# Fitting a minibinder to an ArsR/SmtB family transcription factor

This site on an ArsR/SmtB family transcription factor from Haloferula chungangensis poses a mixed chemical problem. Leucines and isoleucines lie alongside serines, arginines and a stretch of strand, and an 89-residue minibinder has to accommodate them all at once.

Target sequence: MSASASSPTPFKGLPLAQVLPAISSPVRCAILRELAKGESLPNVELARRLRTTPSAISKHFSVLYRQRVVSFKHGRYVIASGLLSDDRQSINFGCLLIRLNHRK

Starting binder: MKEMKKRLEKLVKKYVPDMPEKNQKRYVKIAYDLLKVMDDNGIEVPEESYPDLHEVVFNKFAKKVGLSKKAKKKYHAPLAEAFMELLLN

The complexes here are models, and every binding outcome is predicted from them, not measured. Each variant makes one mutation in the current lead, the best design so far.

## Helix 2 and the loop that follows it

Q: Binder Gly42, in the loop, makes a backbone hydrogen bond with target Arg99. How does predicted affinity change with Gly42 to Glu?

A: It falls, and Gly stays. Glu keeps the bond, lies against target Arg99, His102 and Arg103, and forms a salt bridge with Arg103. Those contacts do not explain the loss; perhaps the loop needs a backbone shape that glycine adopts most easily.

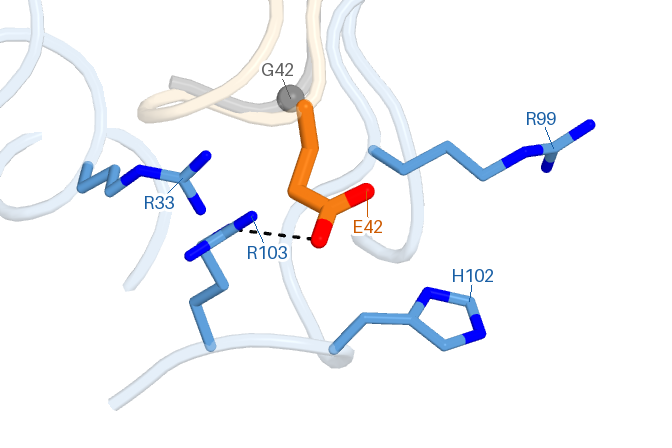
Gly42 to Glu near target Arg99, His102 and Arg103, with the old side chain gray, the new one orange and target residues blue. The close-ups each come from a single predicted structure, whose polar contacts are dashed; the text follows the consensus of the predictions, so the two can differ.

Q: Binder Ile43, also in the loop, rests against target Ile23 and Leu96. What happens if we go with Ile43 to Leu?

A: Predicted binding weakens, so Ile stays. Leu still touches target Ile23 but trades Leu96 for Ile98, while binder Leu53 replaces Val45 against target Leu16. The two side chains are isomers, so shape probably matters here.

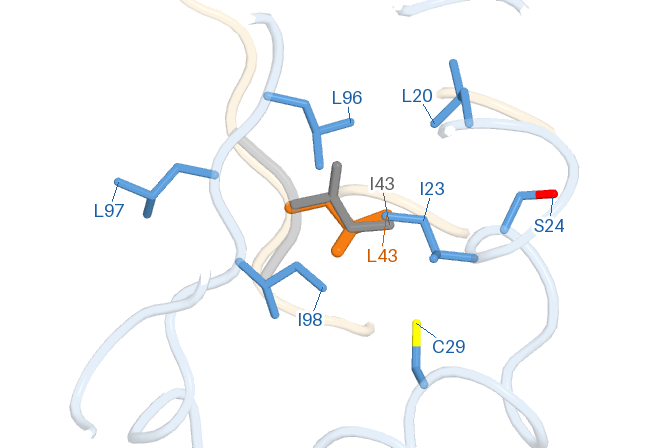
Ile43 to Leu among target Ile23, Leu96 and Ile98.

Q: Binder Asn41, in helix 2, touches target Cys29 and hydrogen-bonds through its backbone to target Arg33. Does Asn41 to Glu improve, impair or maintain binding?

A: It is predicted to improve binding, and this variant becomes the current lead. Glu keeps both interactions and adds a salt bridge with Arg33, although binder Pro46 and Ser49 lose their hold on target Cys95. The longer side chain probably offers the arginine a better polar partner.

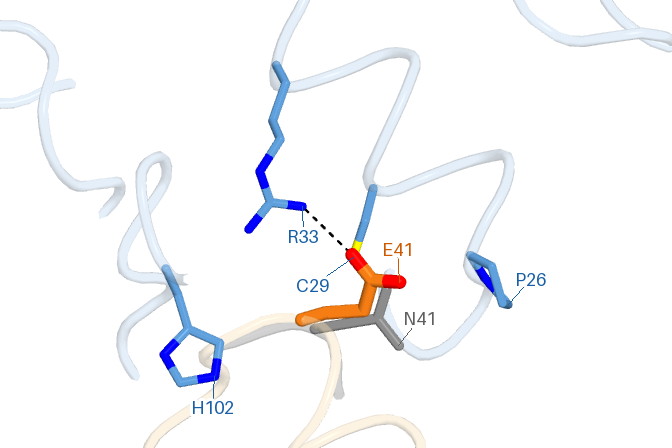
Asn41 to Glu beside target Cys29 and Arg33.

Q: Binder Lys36, in helix 2, sits near the like charge of target Lys104. Does Lys36 to Arg gain or lose affinity?

A: Neither; predicted affinity is about the same, and Lys stays. Arg makes no lasting target contact, which suggests that the original pairing of charges costs little.

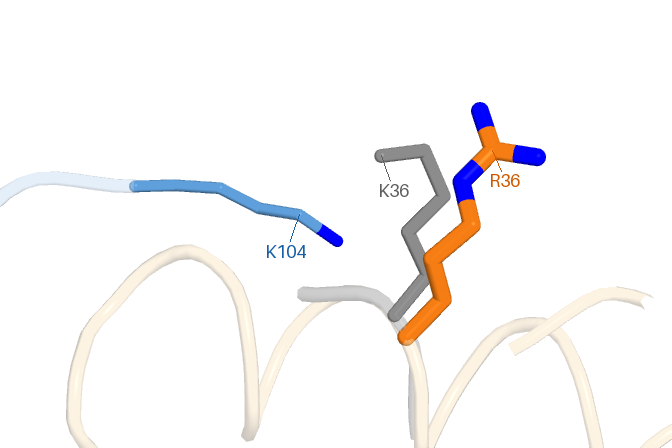
Lys36 to Arg with target Lys104.

Q: Binder Glu44, in the loop, pairs its backbone with target Leu97 and both touches and forms a salt bridge with target Arg99. Is Glu44 to Met a gain-of-affinity mutation?

A: No, predicted affinity is essentially unchanged, and Glu remains. Met loses the salt bridge but keeps the backbone bond and the packing against Arg99. Those apparently matter more than the charge.

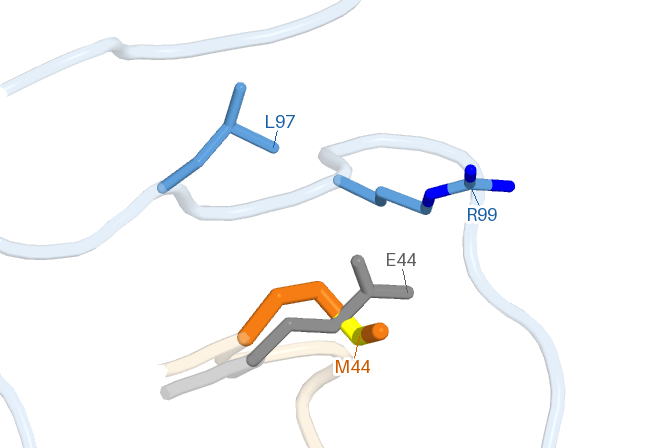
Glu44 to Met beside target Leu97 and Arg99.

Q: Binder Glu41 touches target Cys29 and meets target Arg33 with a backbone bond and a salt bridge. How does predicted affinity respond to Glu41 to Lys?

A: It falls sharply, and Glu stays. The Cys29 contact and backbone bond survive, but the salt bridge goes, and contacts shift around target Leu16 and Cys95. A positive charge beside Arg33 is the likely culprit.

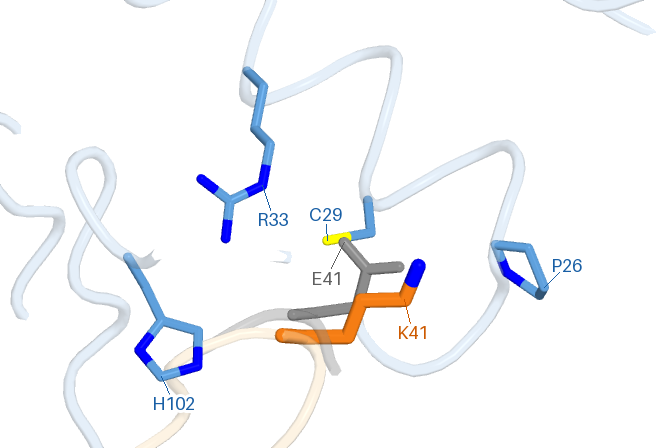
Glu41 to Lys near target Cys29 and Arg33.

Q: Binder Gly42 holds target Arg99 by its backbone alone. What happens with Gly42 to Asn?

A: Modelled binding gets weaker, so Gly is kept. Asn preserves the bond and leans on Arg99, but binder Asp39 loses its backbone hydrogen bond to target His102. Even a modest, neutral side chain seems to disturb this turn.

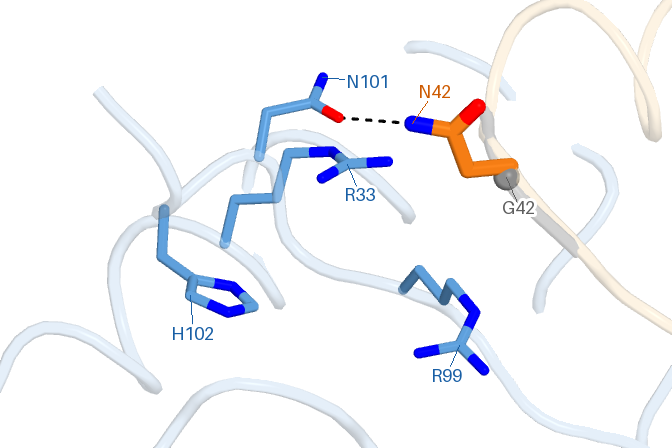
Gly42 to Asn near target Arg99 and His102.

## Helix 3 and the neighboring loop

Q: Binder Val56, in helix 3, lies against target Ala17 and Leu20. Would Val56 to Ala improve, impair or maintain binding?

A: It likely maintains binding, by prediction, and Val stays. Ala only grazes target Leu16 and Leu20. Binder Val45 leaves Leu16, while binder Ser49 regains a hydrogen bond to the target Cys95 backbone. Either the valine contributes little or these shifts offset its loss.

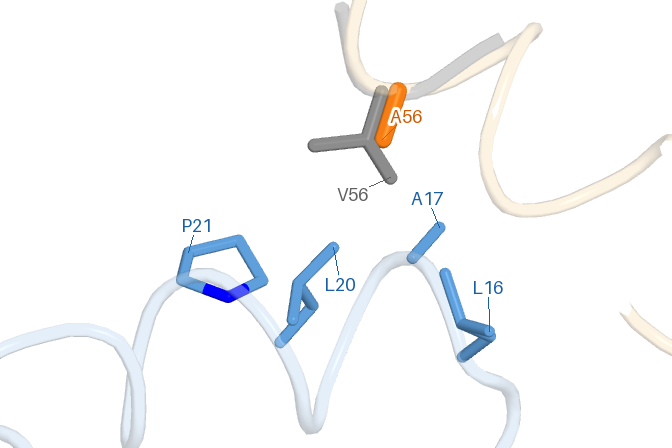
Val56 to Ala facing target Leu16, Ala17 and Leu20.

Q: Binder Ile43 sits against target Ile23 and Leu96. Does Ile43 to Val gain or lose affinity relative to the current lead?

A: It loses predicted affinity, and Ile is retained. Val touches the same residues, so the contacts alone give no explanation. Taken with the Leu variant, this suggests that the spot needs both the size and the branching of isoleucine.

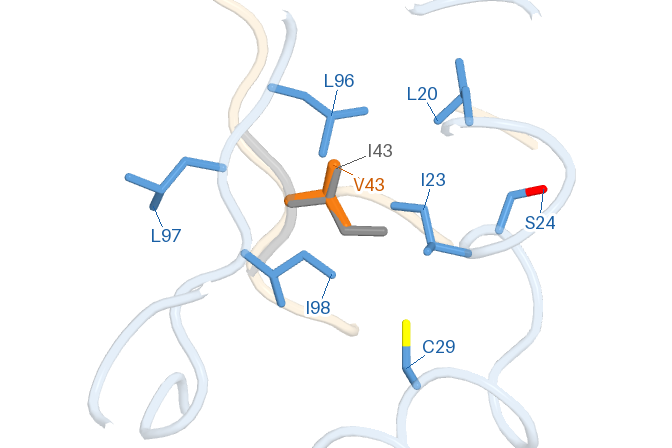
Ile43 to Val beside target Ile23 and Leu96.

Q: Binder Ser49, in helix 3, only brushes target Leu16 and Cys95. Is Ser49 to Gln a gain-of-affinity mutation?

A: Yes, predicted affinity improves, and Gln49 joins the current lead. Gln settles against Cys95, and binder Ile43 picks up target Ser24. The longer side chain plausibly fills a gap that serine leaves open.

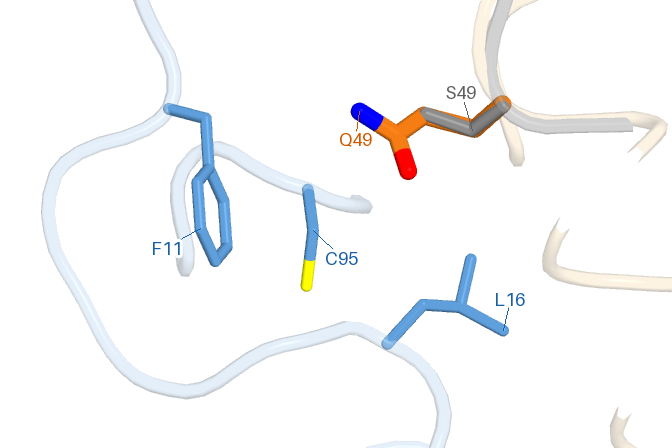
Ser49 to Gln near target Leu16 and Cys95.

Q: Binder Glu48, in helix 3, has no persistent target contact. What does Glu48 to Gln do to predicted affinity?

A: It holds steady, and Glu stays. Gln finds no partner either, so the charge seems unimportant. Binder Ile43 loses target Ser24 with no evident cost.

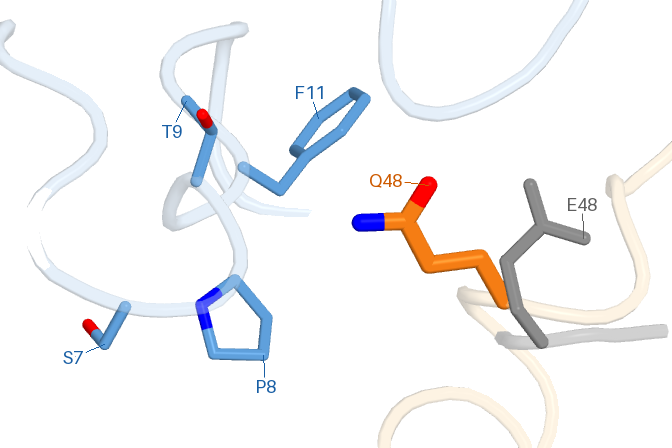
Glu48 to Gln with target Ser7, Pro8, Thr9 and Phe11.

## Along helix 2 and across the interface

Q: Binder Glu41 touches target Cys29 and holds target Arg33 by backbone bond and salt bridge. What happens if we choose Glu41 to Gln?

A: Predicted binding is roughly unchanged, so Glu remains. Gln replaces the salt bridge with a hydrogen bond to Arg33 and also touches target Pro26, while binder Ile43 leaves target Ser24. Reaching the arginine with a hydrogen-bond acceptor appears sufficient.

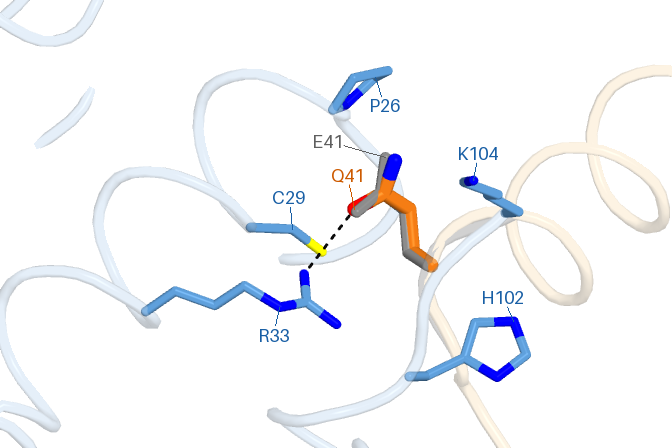
Glu41 to Gln beside target Pro26, Cys29 and Arg33.

Q: Binder Asp39, in helix 2, makes a backbone hydrogen bond to target His102. Should Asp39 to Glu improve, impair or maintain binding?

A: It is expected to maintain binding, and Asp stays. Glu makes the same bond, which presumably does not depend on side-chain length.

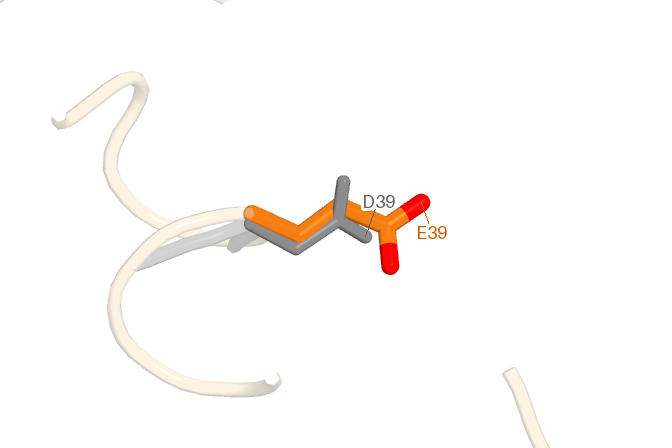
Asp39 to Glu, with no target residue close enough to be drawn.

Q: Binder Gly42 pairs its backbone with target Arg99. Does Gly42 to Trp gain or lose affinity?

A: It loses predicted affinity, and Gly stays. Trp keeps the bond and spreads over target Arg99, Asn101, His102, Arg103 and Lys104, but binder Asp39 loses target His102 and binder Ile43 loses target Ser24. Acidic, neutral and aromatic replacements all fare worse, pointing to a backbone preference for glycine.

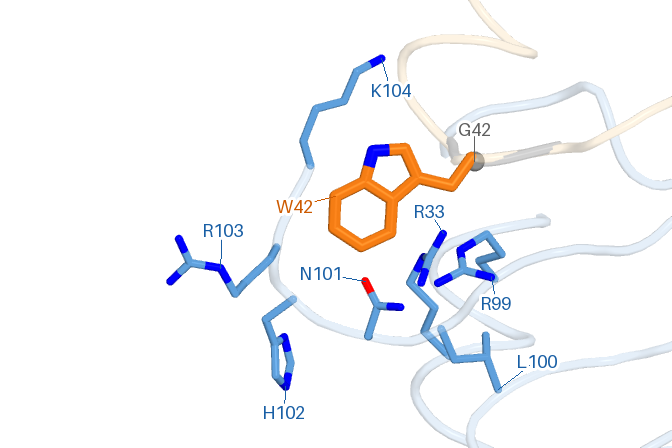
Gly42 to Trp against target Arg99, Asn101, His102, Arg103 and Lys104.

Q: Binder Glu48 has no regular partner on the target. Is Glu48 to Asp a gain-of-affinity mutation?

A: No, computed affinity stays about level, and Glu is kept. Asp also makes no lasting contact, and binder Ile43 again leaves target Ser24. Position 48 seems to lie outside the working interface.

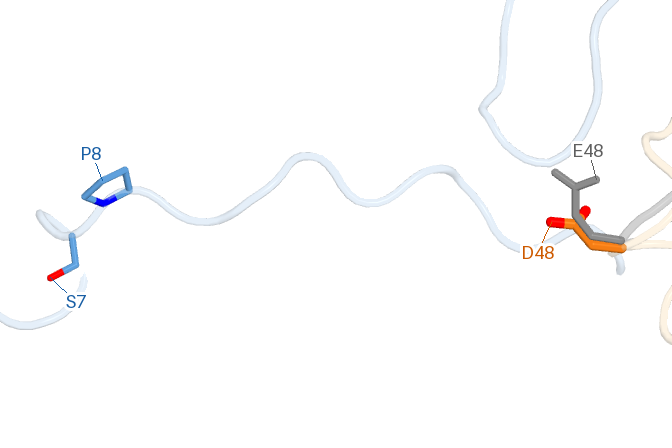
Glu48 to Asp with target Ser7 and Pro8.

Q: Binder Leu34, in helix 2, rests on target Leu20. How does predicted affinity change with Leu34 to Gln?

A: It rises, and Gln34 enters the current lead. Gln still touches Leu20 and adds a hydrogen bond to target Ser24. Binder Val45 gains target Leu96, while binder Ile43 leaves Ser24. Glutamine probably suits this border, with methylenes for the leucine and an amide for the serine.

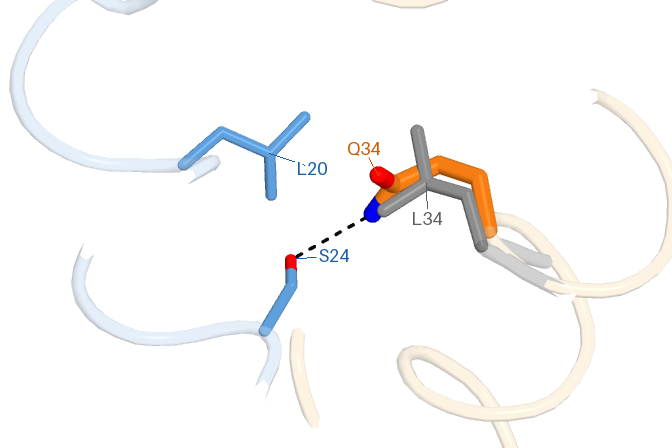
Leu34 to Gln beside target Leu20 and Ser24.

Q: Binder Glu41 now touches target Pro26 as well as Cys29, and keeps its backbone bond and salt bridge with target Arg33. What happens with Glu41 to Gln in this background?

A: Predicted binding is about the same, and Glu stays. Gln gives up Pro26 but keeps Cys29 and hydrogen-bonds to Arg33. A neutral partner for the arginine again seems enough.

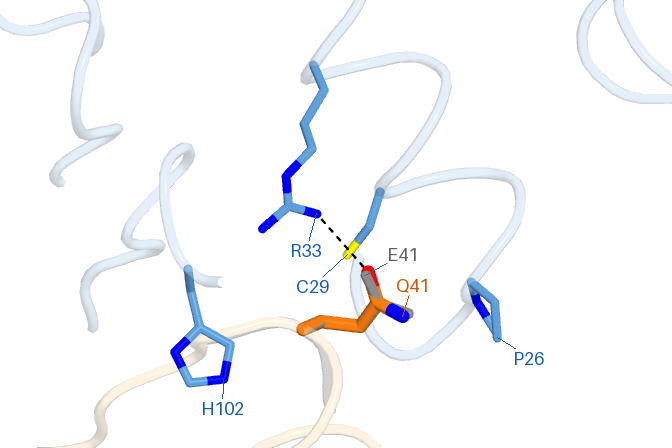
Glu41 to Gln near target Pro26, Cys29 and Arg33.

Q: Binder Val37, in helix 2, sits against target Ser24. Does Val37 to Ala improve, impair or maintain binding?

A: It is predicted to impair binding severely, so Val stays. Ala has no stable target contact, and binder Val45 loses target Leu96. The valine's bulk probably seats helix 2 and helps position the loop.

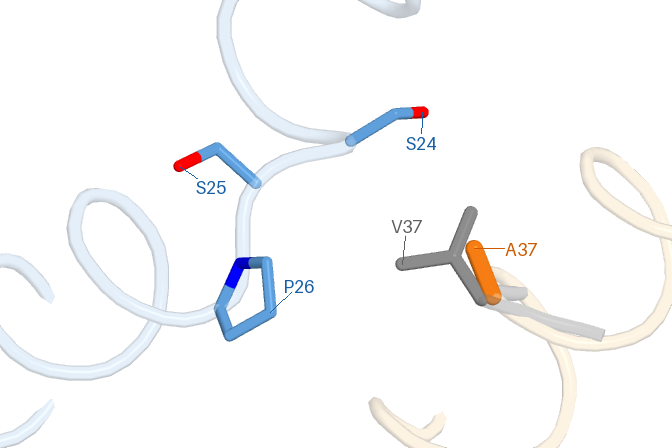
Val37 to Ala near target Ser24, Ser25 and Pro26.

## What this target wants

The best design carries Asn41 to Glu, Ser49 to Gln and Leu34 to Gln. Its predicted binding is far better than that of the starting binder, and its interface is modelled with confidence.

Final binder: MKEMKKRLEKLVKKYVPDMPEKNQKRYVKIAYDQLKVMDDEGIEVPEEQYPDLHEVVFNKFAKKVGLSKKAKKKYHAPLAEAFMELLLN

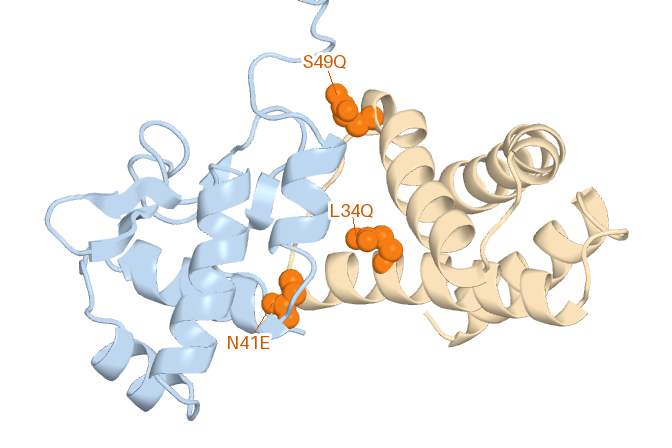
The final complex, with the target pale blue, the binder pale orange and side chains that differ from the start as orange spheres.

The predictions favor an interface carried by helix 2 and the following loop. On the binder, they favor Gln34 spanning target Leu20 and Ser24, Val37 against Ser24, and Glu or Gln at 41 reaching target Arg33. In the loop, they favor Gly42 and the backbone of residue 44 pairing with target Arg99 and Leu97, with Ile43 fitted against target Ile23 and Leu96. In helix 3, they favor Gln49 against target Cys95.

Binder positions 36, 39, 44, 48 and 56 tolerate the mutations tried. The predictions weigh most heavily against a positive charge at 41 and trimming Val37. They also disfavor Leu or Val at 43 and every side chain tried at 42, however many contacts it appears to add.